A Minibinder Against a 2'-5' RNA Ligase Family Protein

The surface we are looking at belongs to a 2'-5' RNA ligase family protein from Sphingomonadaceae. The binder covered three parts of it: a stretch of histidines and prolines near the N-terminus, a largely hydrophobic loop leading into a helix, and the end of another helix with the loop that follows.

Target sequence: MFHHPPTLHRLFFGLRPPPSLAGRIAAGAAYFDPVRGLAAERLHITLFILADLVQVPPGLLHALHGVGASIDCGPVQMALDVAHGSSRAVALRPARRDPALAALRARIADEARAHGLAERAGYRFAPHMTLGYGDVAPFSRAIAPVGWTADELVLIDSQVGRTRHHMLGRWPLDGGEGGGGGGQLRLF

The binder, 63 residues long, met this surface with three strands.

Starting design: DDDEELEELAARYRRDGDRLTYAKVARYRDDDGREVYLYQFLFRNTRTGRYHLVIVTRYRDDD

Structure prediction before any mutation:
């Protein structure tokens, strides 16, 4: 007997805006009129993403916690100053390459590779924050910067087709001061 | 026999030194009525400790 397609697990490392800023960003997304805006708690910037999984093996999760715990980068000053719309989504992104953000991403990718873990096939790192999905007329527009200090790396399970992120890990971005020997898991 | 199928398919992807640590199959019928088998294997190399994650989709129309 066959069932409906399984809910797949999309695991990623990323950065999240502070909750109050996330609320303002989500509220402001209506200005761009996406068909379906993301809830504030789903707003993020992806830094590294695995292929979709049927189930999350404990050994894989252990390895991913090791990756998160190994990151000794400091805080990253985020500035999203371009709004971009397409037939699929509206997103915010930085206009210029940020060396600190690129270094954080590279450190995560290098450590994941040291564990034998590959990125999702076809994934190319291009930092952005999706505000919502929908077919909007294409645009690219400079905006007043949306900025914050990203001081926490997160590991998230985004169940495909579901509206909620599940937190699998959190690590401070403090240059290694906060304990390079252990990851933290916060339950919501 | 699902256990034999999992082991046979996993063996096709095993690298030298890999030990299979996790195997899962999900079976479902897609929108076109095709039987879909979605396999997930996690290997760990006994010499290096490195992981090797494999995801395979097979379609079967066995009536």
């Amino acid at each position: 007997m066959f069932h409906h397609p399984p809910t797949l697990h999309r695991l990623f490392f990323g950065l999240r805006p502070p909750p109050s800023l996330a609320g303002r960003i989500a509220a402001g997304a209506a200005y761009f009129d996406p068909v379906r805006g993301l809830a504030a708690e789903r707003l993020h910037i992806t830094l590294f993403i695995l292929a979709d999984l049927v189930q999350v093996p404990p050994g894989l999760l252990h390895a991913l916690h090791g990756v998160g715990a190994s990151i000794d980068c400091g805080p990253v000053q985020m500035a999203l100053d371009v709004a971009h719309g397409s037939s699929r989504a509206v997103a915010l992104r930085p206009a210029r390459r940020d060396p600190a953000l690129a270094a954080l991403r590279a450190r995560i990718a290098d450590e994941a590779r040291a564990h034998g873990l590959a990125e999702r096939a076809g994934y190319r790192f291009a930092p952005h924050m999706t505000l919502g999905y929908g077919d909007v007329a294409p645009f690219s527009r400079a905006i007043a910067p949306v900025g914050w200090t990203a001081d926490e790396l997160v590991l998230i399970d985004s169940q495909v087709g579901r509206t909620r992120h599940h937190m699998l890990g959190r690590w401070p971005l403090d240059g290694g001061e906060g304990g390079g020997g252990g990851g933290q898991l916060r339950l919501f | 026999d699902d256990d034999e199928e999992l082991e046979e398919l996993a063996a096709r992807y095993r690298r030298d030194g890999d030990r299979l640590t996790y195997a899962k199959v999900a079976r479902y019928r897609d929108d076109d009525g095709r039987e879909v088998y979605l396999y997930q294997f996690l290997f760990r190399n006994t010499r290096t400790g490195r992981y090797h994650l494999v995801i395979v989709t097979r379609y079967r129309d066995d009536d």

Each variant was compared with the working design, meaning the best one so far. Every structure and effect here was computed, and none was confirmed by experiment.

We begin with Ala26Met, in the binder's first strand, where affinity for the target was predicted to stay about the same. Alanine rested against target Pro6 and Val54, and methionine reached the same pair. A few contacts appeared elsewhere, but the longer side chain brought no clear benefit, and alanine stayed.

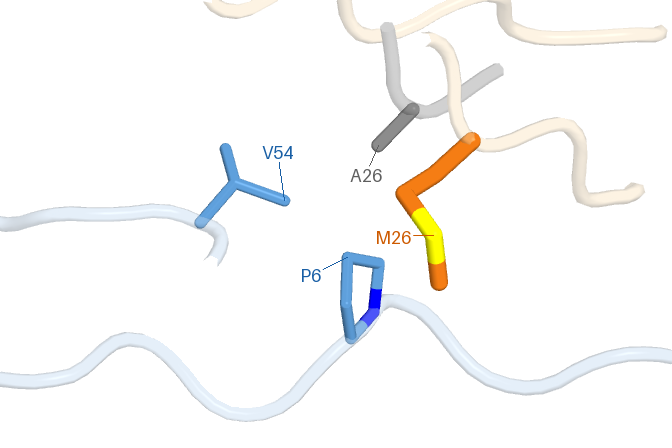
Ala26Met beside target Pro6 and Val54, with the old side chain in gray, the new one in orange and target residues in blue. Dashes in these pictures mark polar contacts in a single prediction; the text follows the consensus of the predictions, so the two can differ.

For Leu53Val, in the third strand, predicted affinity was far lower than the working design's. The binder's leucine had packed against the target's own Leu53, which the shorter valine hardly reached. Nearby, binder Arg50 lost contact with target Ala114 and His115, and the backbone hydrogen bond of binder Tyr51 moved from target His115 to Gly116. Leucine's reach may have helped to seat the whole strand.

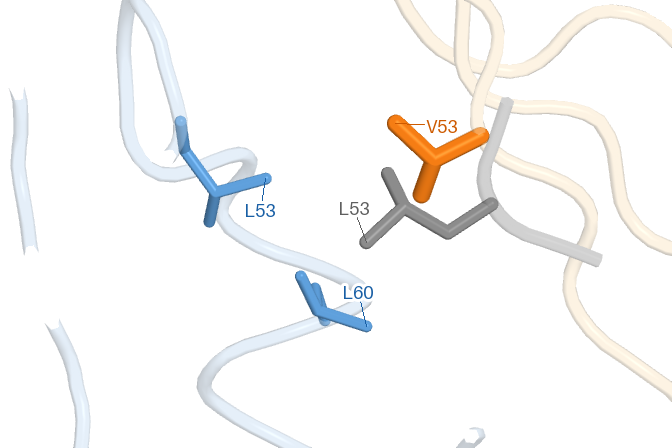
Leu53Val in the binder, with target Leu53 and Leu60.

With Glu35Met, in the second strand, modelled affinity was roughly maintained. Glutamate had lain against target Phe2, whereas methionine found no lasting partner. That contact apparently counted for little, and the working design was unchanged.

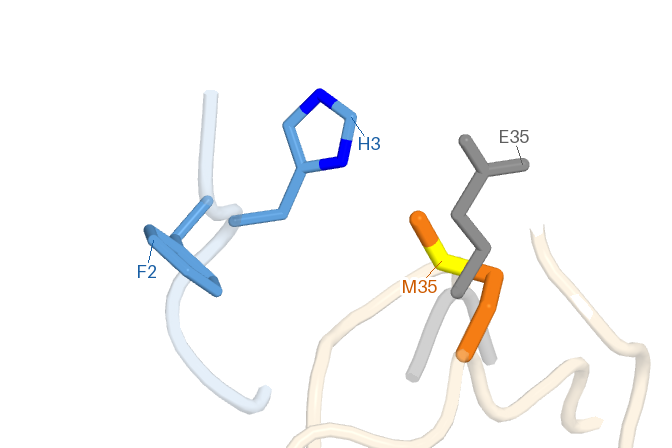
Glu35Met with target Phe2 and His3.

The Arg29Val variant, altered in the first strand, was predicted to engage the target less strongly than the working design. Arginine only grazed target Phe2 and His3, and valine grazed His3 and Pro5. Binder Arg50 also lost its packing against target His115, but these small changes did not clearly explain the decline.

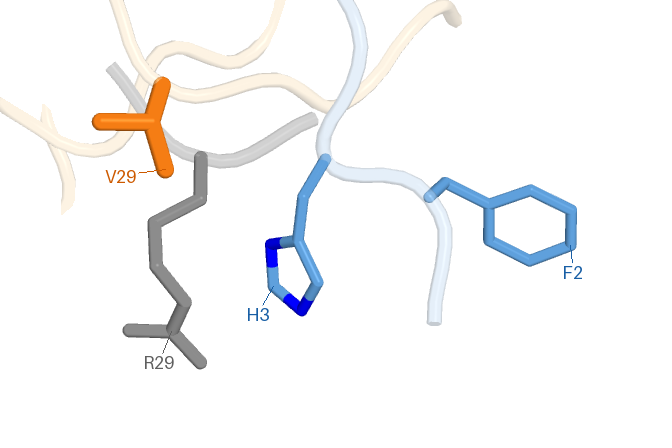
Arg29Val with target Phe2 and His3.

In the Tyr28Phe variant, also in the first strand, predicted recognition of the target was much poorer. Both rings lay against target Pro5 and Pro6. Farther away, binder Tyr51 lost its hydrogen bond to target Gly59, and binder Leu53 parted from target Leu53. The tyrosine hydroxyl seemed to matter, although the local contacts did not reveal why.

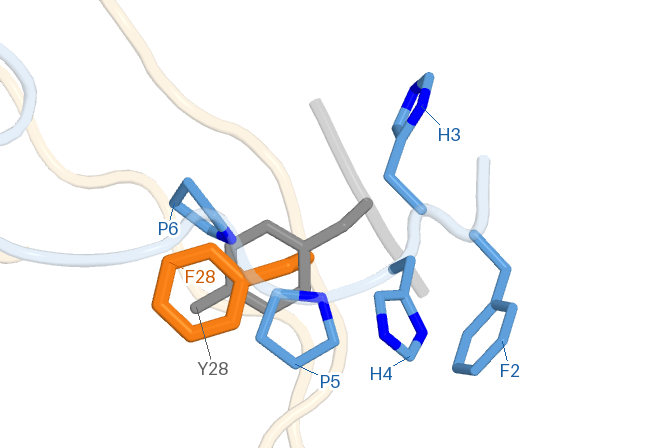
Tyr28Phe with the target stretch from Phe2 to Pro6.

With Ile55Val, in the third strand, affinity was expected to stay put. Isoleucine had brushed target Ala51, Asp52 and Leu53, while valine settled against Ala51. Other contacts shifted both ways: binder Leu53 gained target Leu50 and Leu60, for instance, while binder Ala26 lost target Pro6. The gains and losses may have cancelled, and isoleucine was retained.

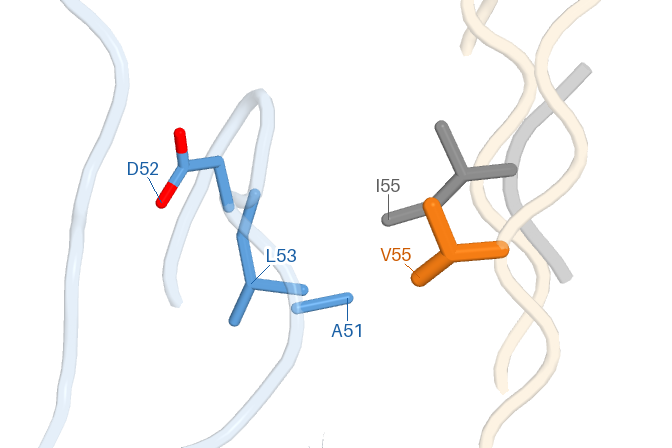
Ile55Val with target Ala51, Asp52 and Leu53.

For Arg50Ile, in the same strand, computed affinity was far lower. Arginine had made hydrogen bonds to the backbone of target Arg113 and Ala114 while leaning on His115. Isoleucine kept only the His115 contact, and binder Tyr51 lost its hydrogen bond to target Gly59. The C-terminal end of a helix exposes carbonyl oxygens, so it probably suited a long, positively charged donor better than a short hydrocarbon.

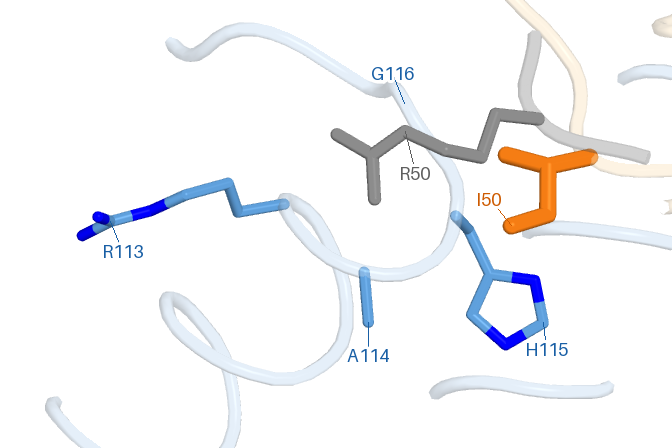
Arg50Ile with target Arg113, Ala114, His115 and Gly116.

The Leu38Ile variant's predicted affinity increased, and it became the working design. In the second strand, leucine had touched target Leu8 and Val54, whereas isoleucine touched only Val54, so added contact could not explain the gain. Isoleucine branches next to the backbone and generally favors strands, and it may have steadied this part of the binder.

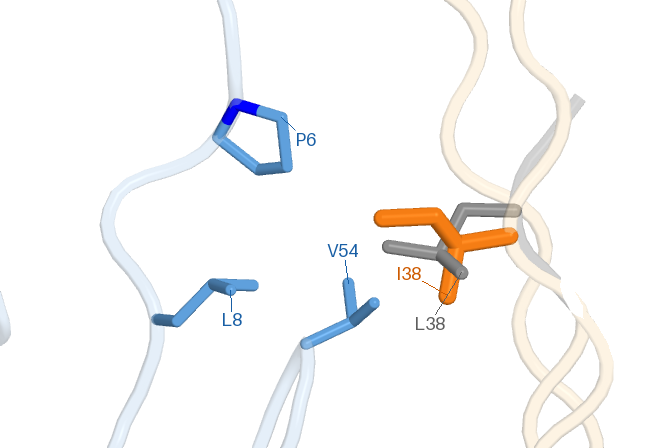
Leu38Ile with target Pro6, Leu8 and Val54.

Built on that design, the Gln40Met variant was predicted to engage the target far less strongly. From the second strand, glutamine had packed against target Leu53 and made hydrogen bonds to the backbone of Val54 and Gln55. Methionine lay against target Leu53, Gln55 and Pro57 without those bonds, and binder Leu53 lost its contact with target Leu53. Hydrophobic as this loop was, its exposed backbone seemed to need a polar partner.

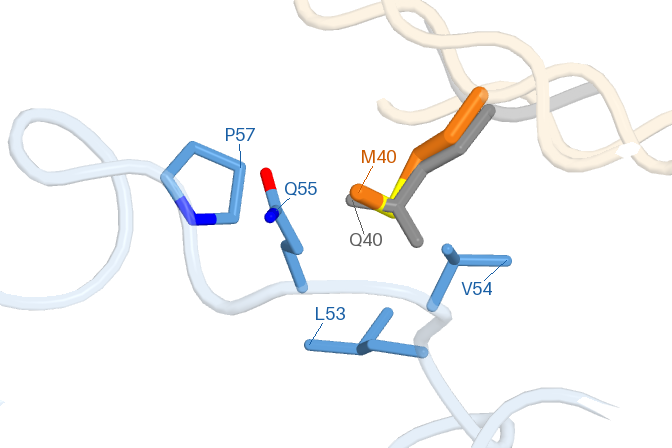
Gln40Met with target Leu53, Val54, Gln55 and Pro57.

In the Tyr51Asn variant, modelled recognition was poorer than in the working design. This third-strand tyrosine had covered target Gly59 and Ala63 and made a hydrogen bond to the Gly59 backbone. Asparagine kept the backbone pairing with target His115 and added another bond to that residue's backbone, but gave up Gly59 and Ala63. Such small residues leave room on a helix for a ring, and the new bond apparently could not make up for vacating it.

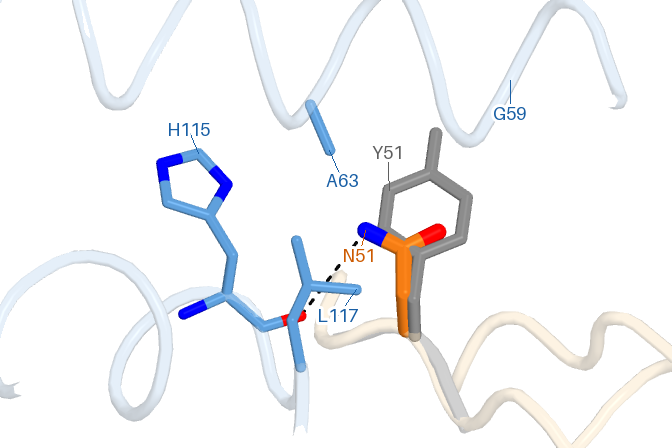
Tyr51Asn with target Gly59, Ala63, His115 and Leu117.

With Tyr22Leu, in the first strand, affinity was predicted to fall sharply. Tyrosine had formed a hydrogen bond with target Gln55 and rested on Pro57, and leucine kept only the proline contact. Several other contacts slipped, including that of binder Leu42 with target Leu60. Because ring and hydroxyl were removed together, this variant alone could not tell us which mattered.

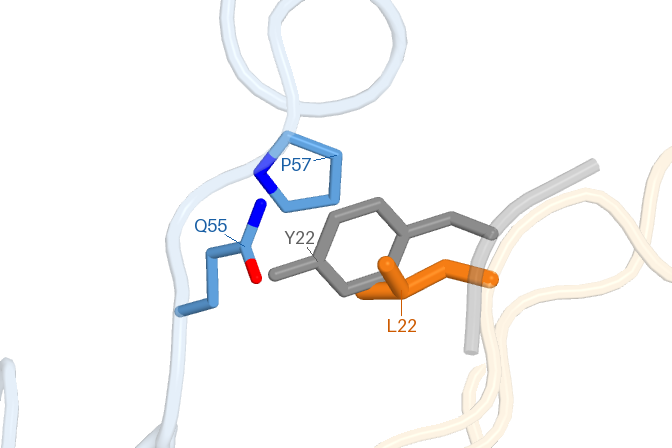
Tyr22Leu with target Gln55 and Pro57.

For Tyr22Phe, predicted affinity was higher than the working design's, and the substitution was carried forward alongside Leu38Ile. Phenylalanine also gave up the hydrogen bond, but it packed against both target Gln55 and Pro57. Set beside the leucine result, this suggested that the ring was the valuable part, offering a broad, flat face to the proline and glutamine.

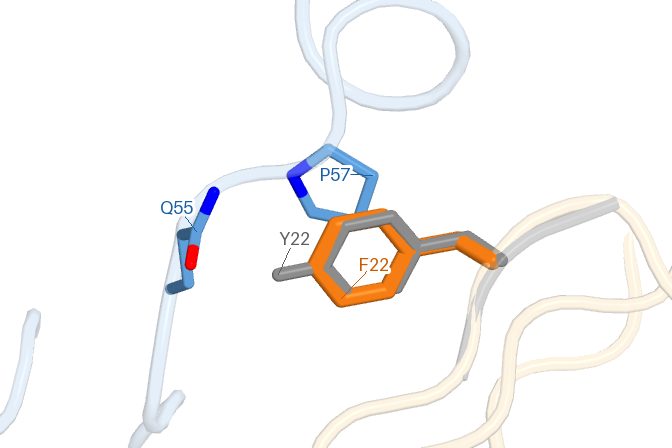
Tyr22Phe with target Gln55 and Pro57.

Tyr28Phe was then tried on this new working design, and modelled affinity decreased steeply. Either ring lay against target His4, Pro5 and Pro6, and this time no contacts changed elsewhere. The penalty remained unexplained, but seeing it in two backgrounds strengthened the case for tyrosine here. Notice that removing a hydroxyl had opposite effects at binder positions 22 and 28.

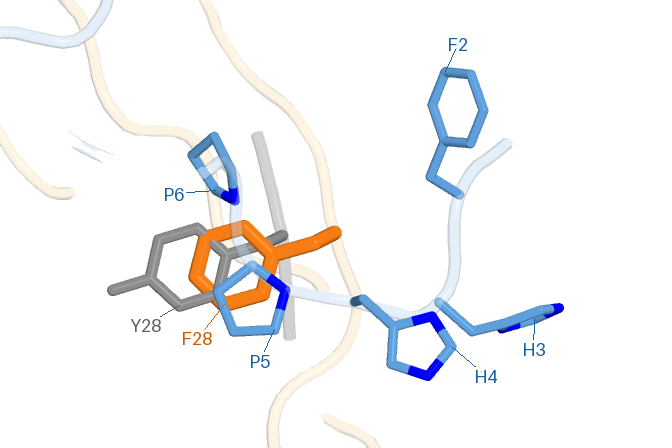
Tyr28Phe with target Phe2, His3, His4, Pro5 and Pro6.

The Glu35Ile variant was predicted to engage the target about as strongly as the working design. Glutamate had no persistent target contact in this background, while isoleucine reached target Phe2. Gaining that contact seemed to matter as little as losing it had with methionine, and glutamate stayed.

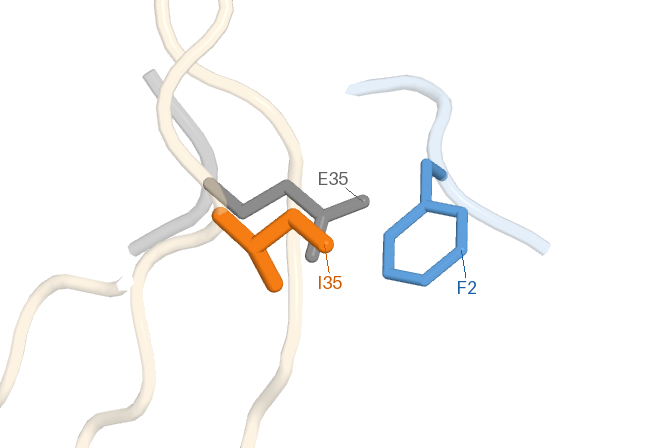
Glu35Ile with target Phe2.

In the Val25Leu variant, computed recognition was about equal to that of the working design. Neither side chain made lasting contact with the target from this first-strand position, which probably explained why a conservative exchange had so little effect. Valine was kept.

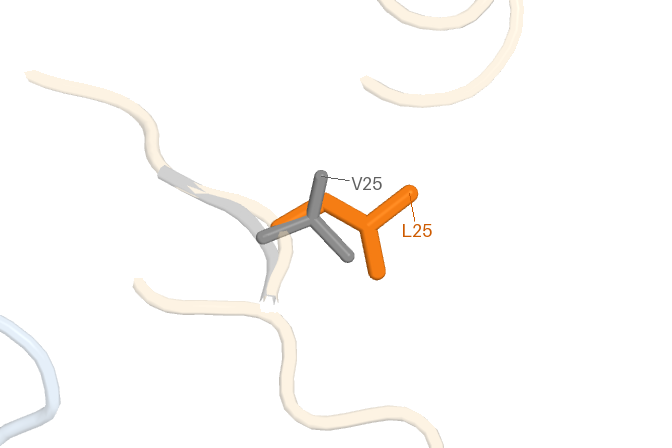
Val25Leu, with no target residue close enough to be drawn.

The best design overall was therefore Tyr22Phe + Leu38Ile. It was predicted to bind better than the starting design, and its interface was modelled with confidence.

Final design: DDDEELEELAARYRRDGDRLTFAKVARYRDDDGREVYIYQFLFRNTRTGRYHLVIVTRYRDDD

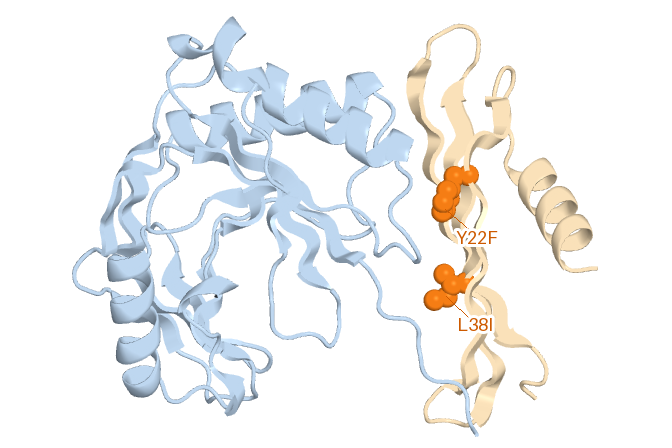
The final complex, with the target in pale blue, the binder in pale orange and the side chains from Tyr22Phe + Leu38Ile as orange spheres.

So what did this target want from a binder? The predictions favored three aromatic side chains: binder Phe22 against target Gln55 and Pro57, binder Tyr28 along target His4 to Pro6, and binder Tyr51 over target Gly59 and Ala63. They favored polar partners for exposed backbone, with binder Gln40 at target Val54 and Gln55, and binder Arg50 at target Arg113 and Ala114. Against the hydrophobic loop, shape appeared to count, with isoleucine preferred at binder position 38 beside target Val54, and leucine at binder position 53 beside target Leu53.

The substitutions tried at binder positions 25, 26, 35 and 55 made little difference. The predictions argued most strongly against replacing the binder's Gln40 or Arg50 with a hydrophobic residue, shortening its Leu53, removing the ring at position 22 or removing the hydroxyl at position 28. Less severely, they also disfavored asparagine at binder position 51 and valine at position 29.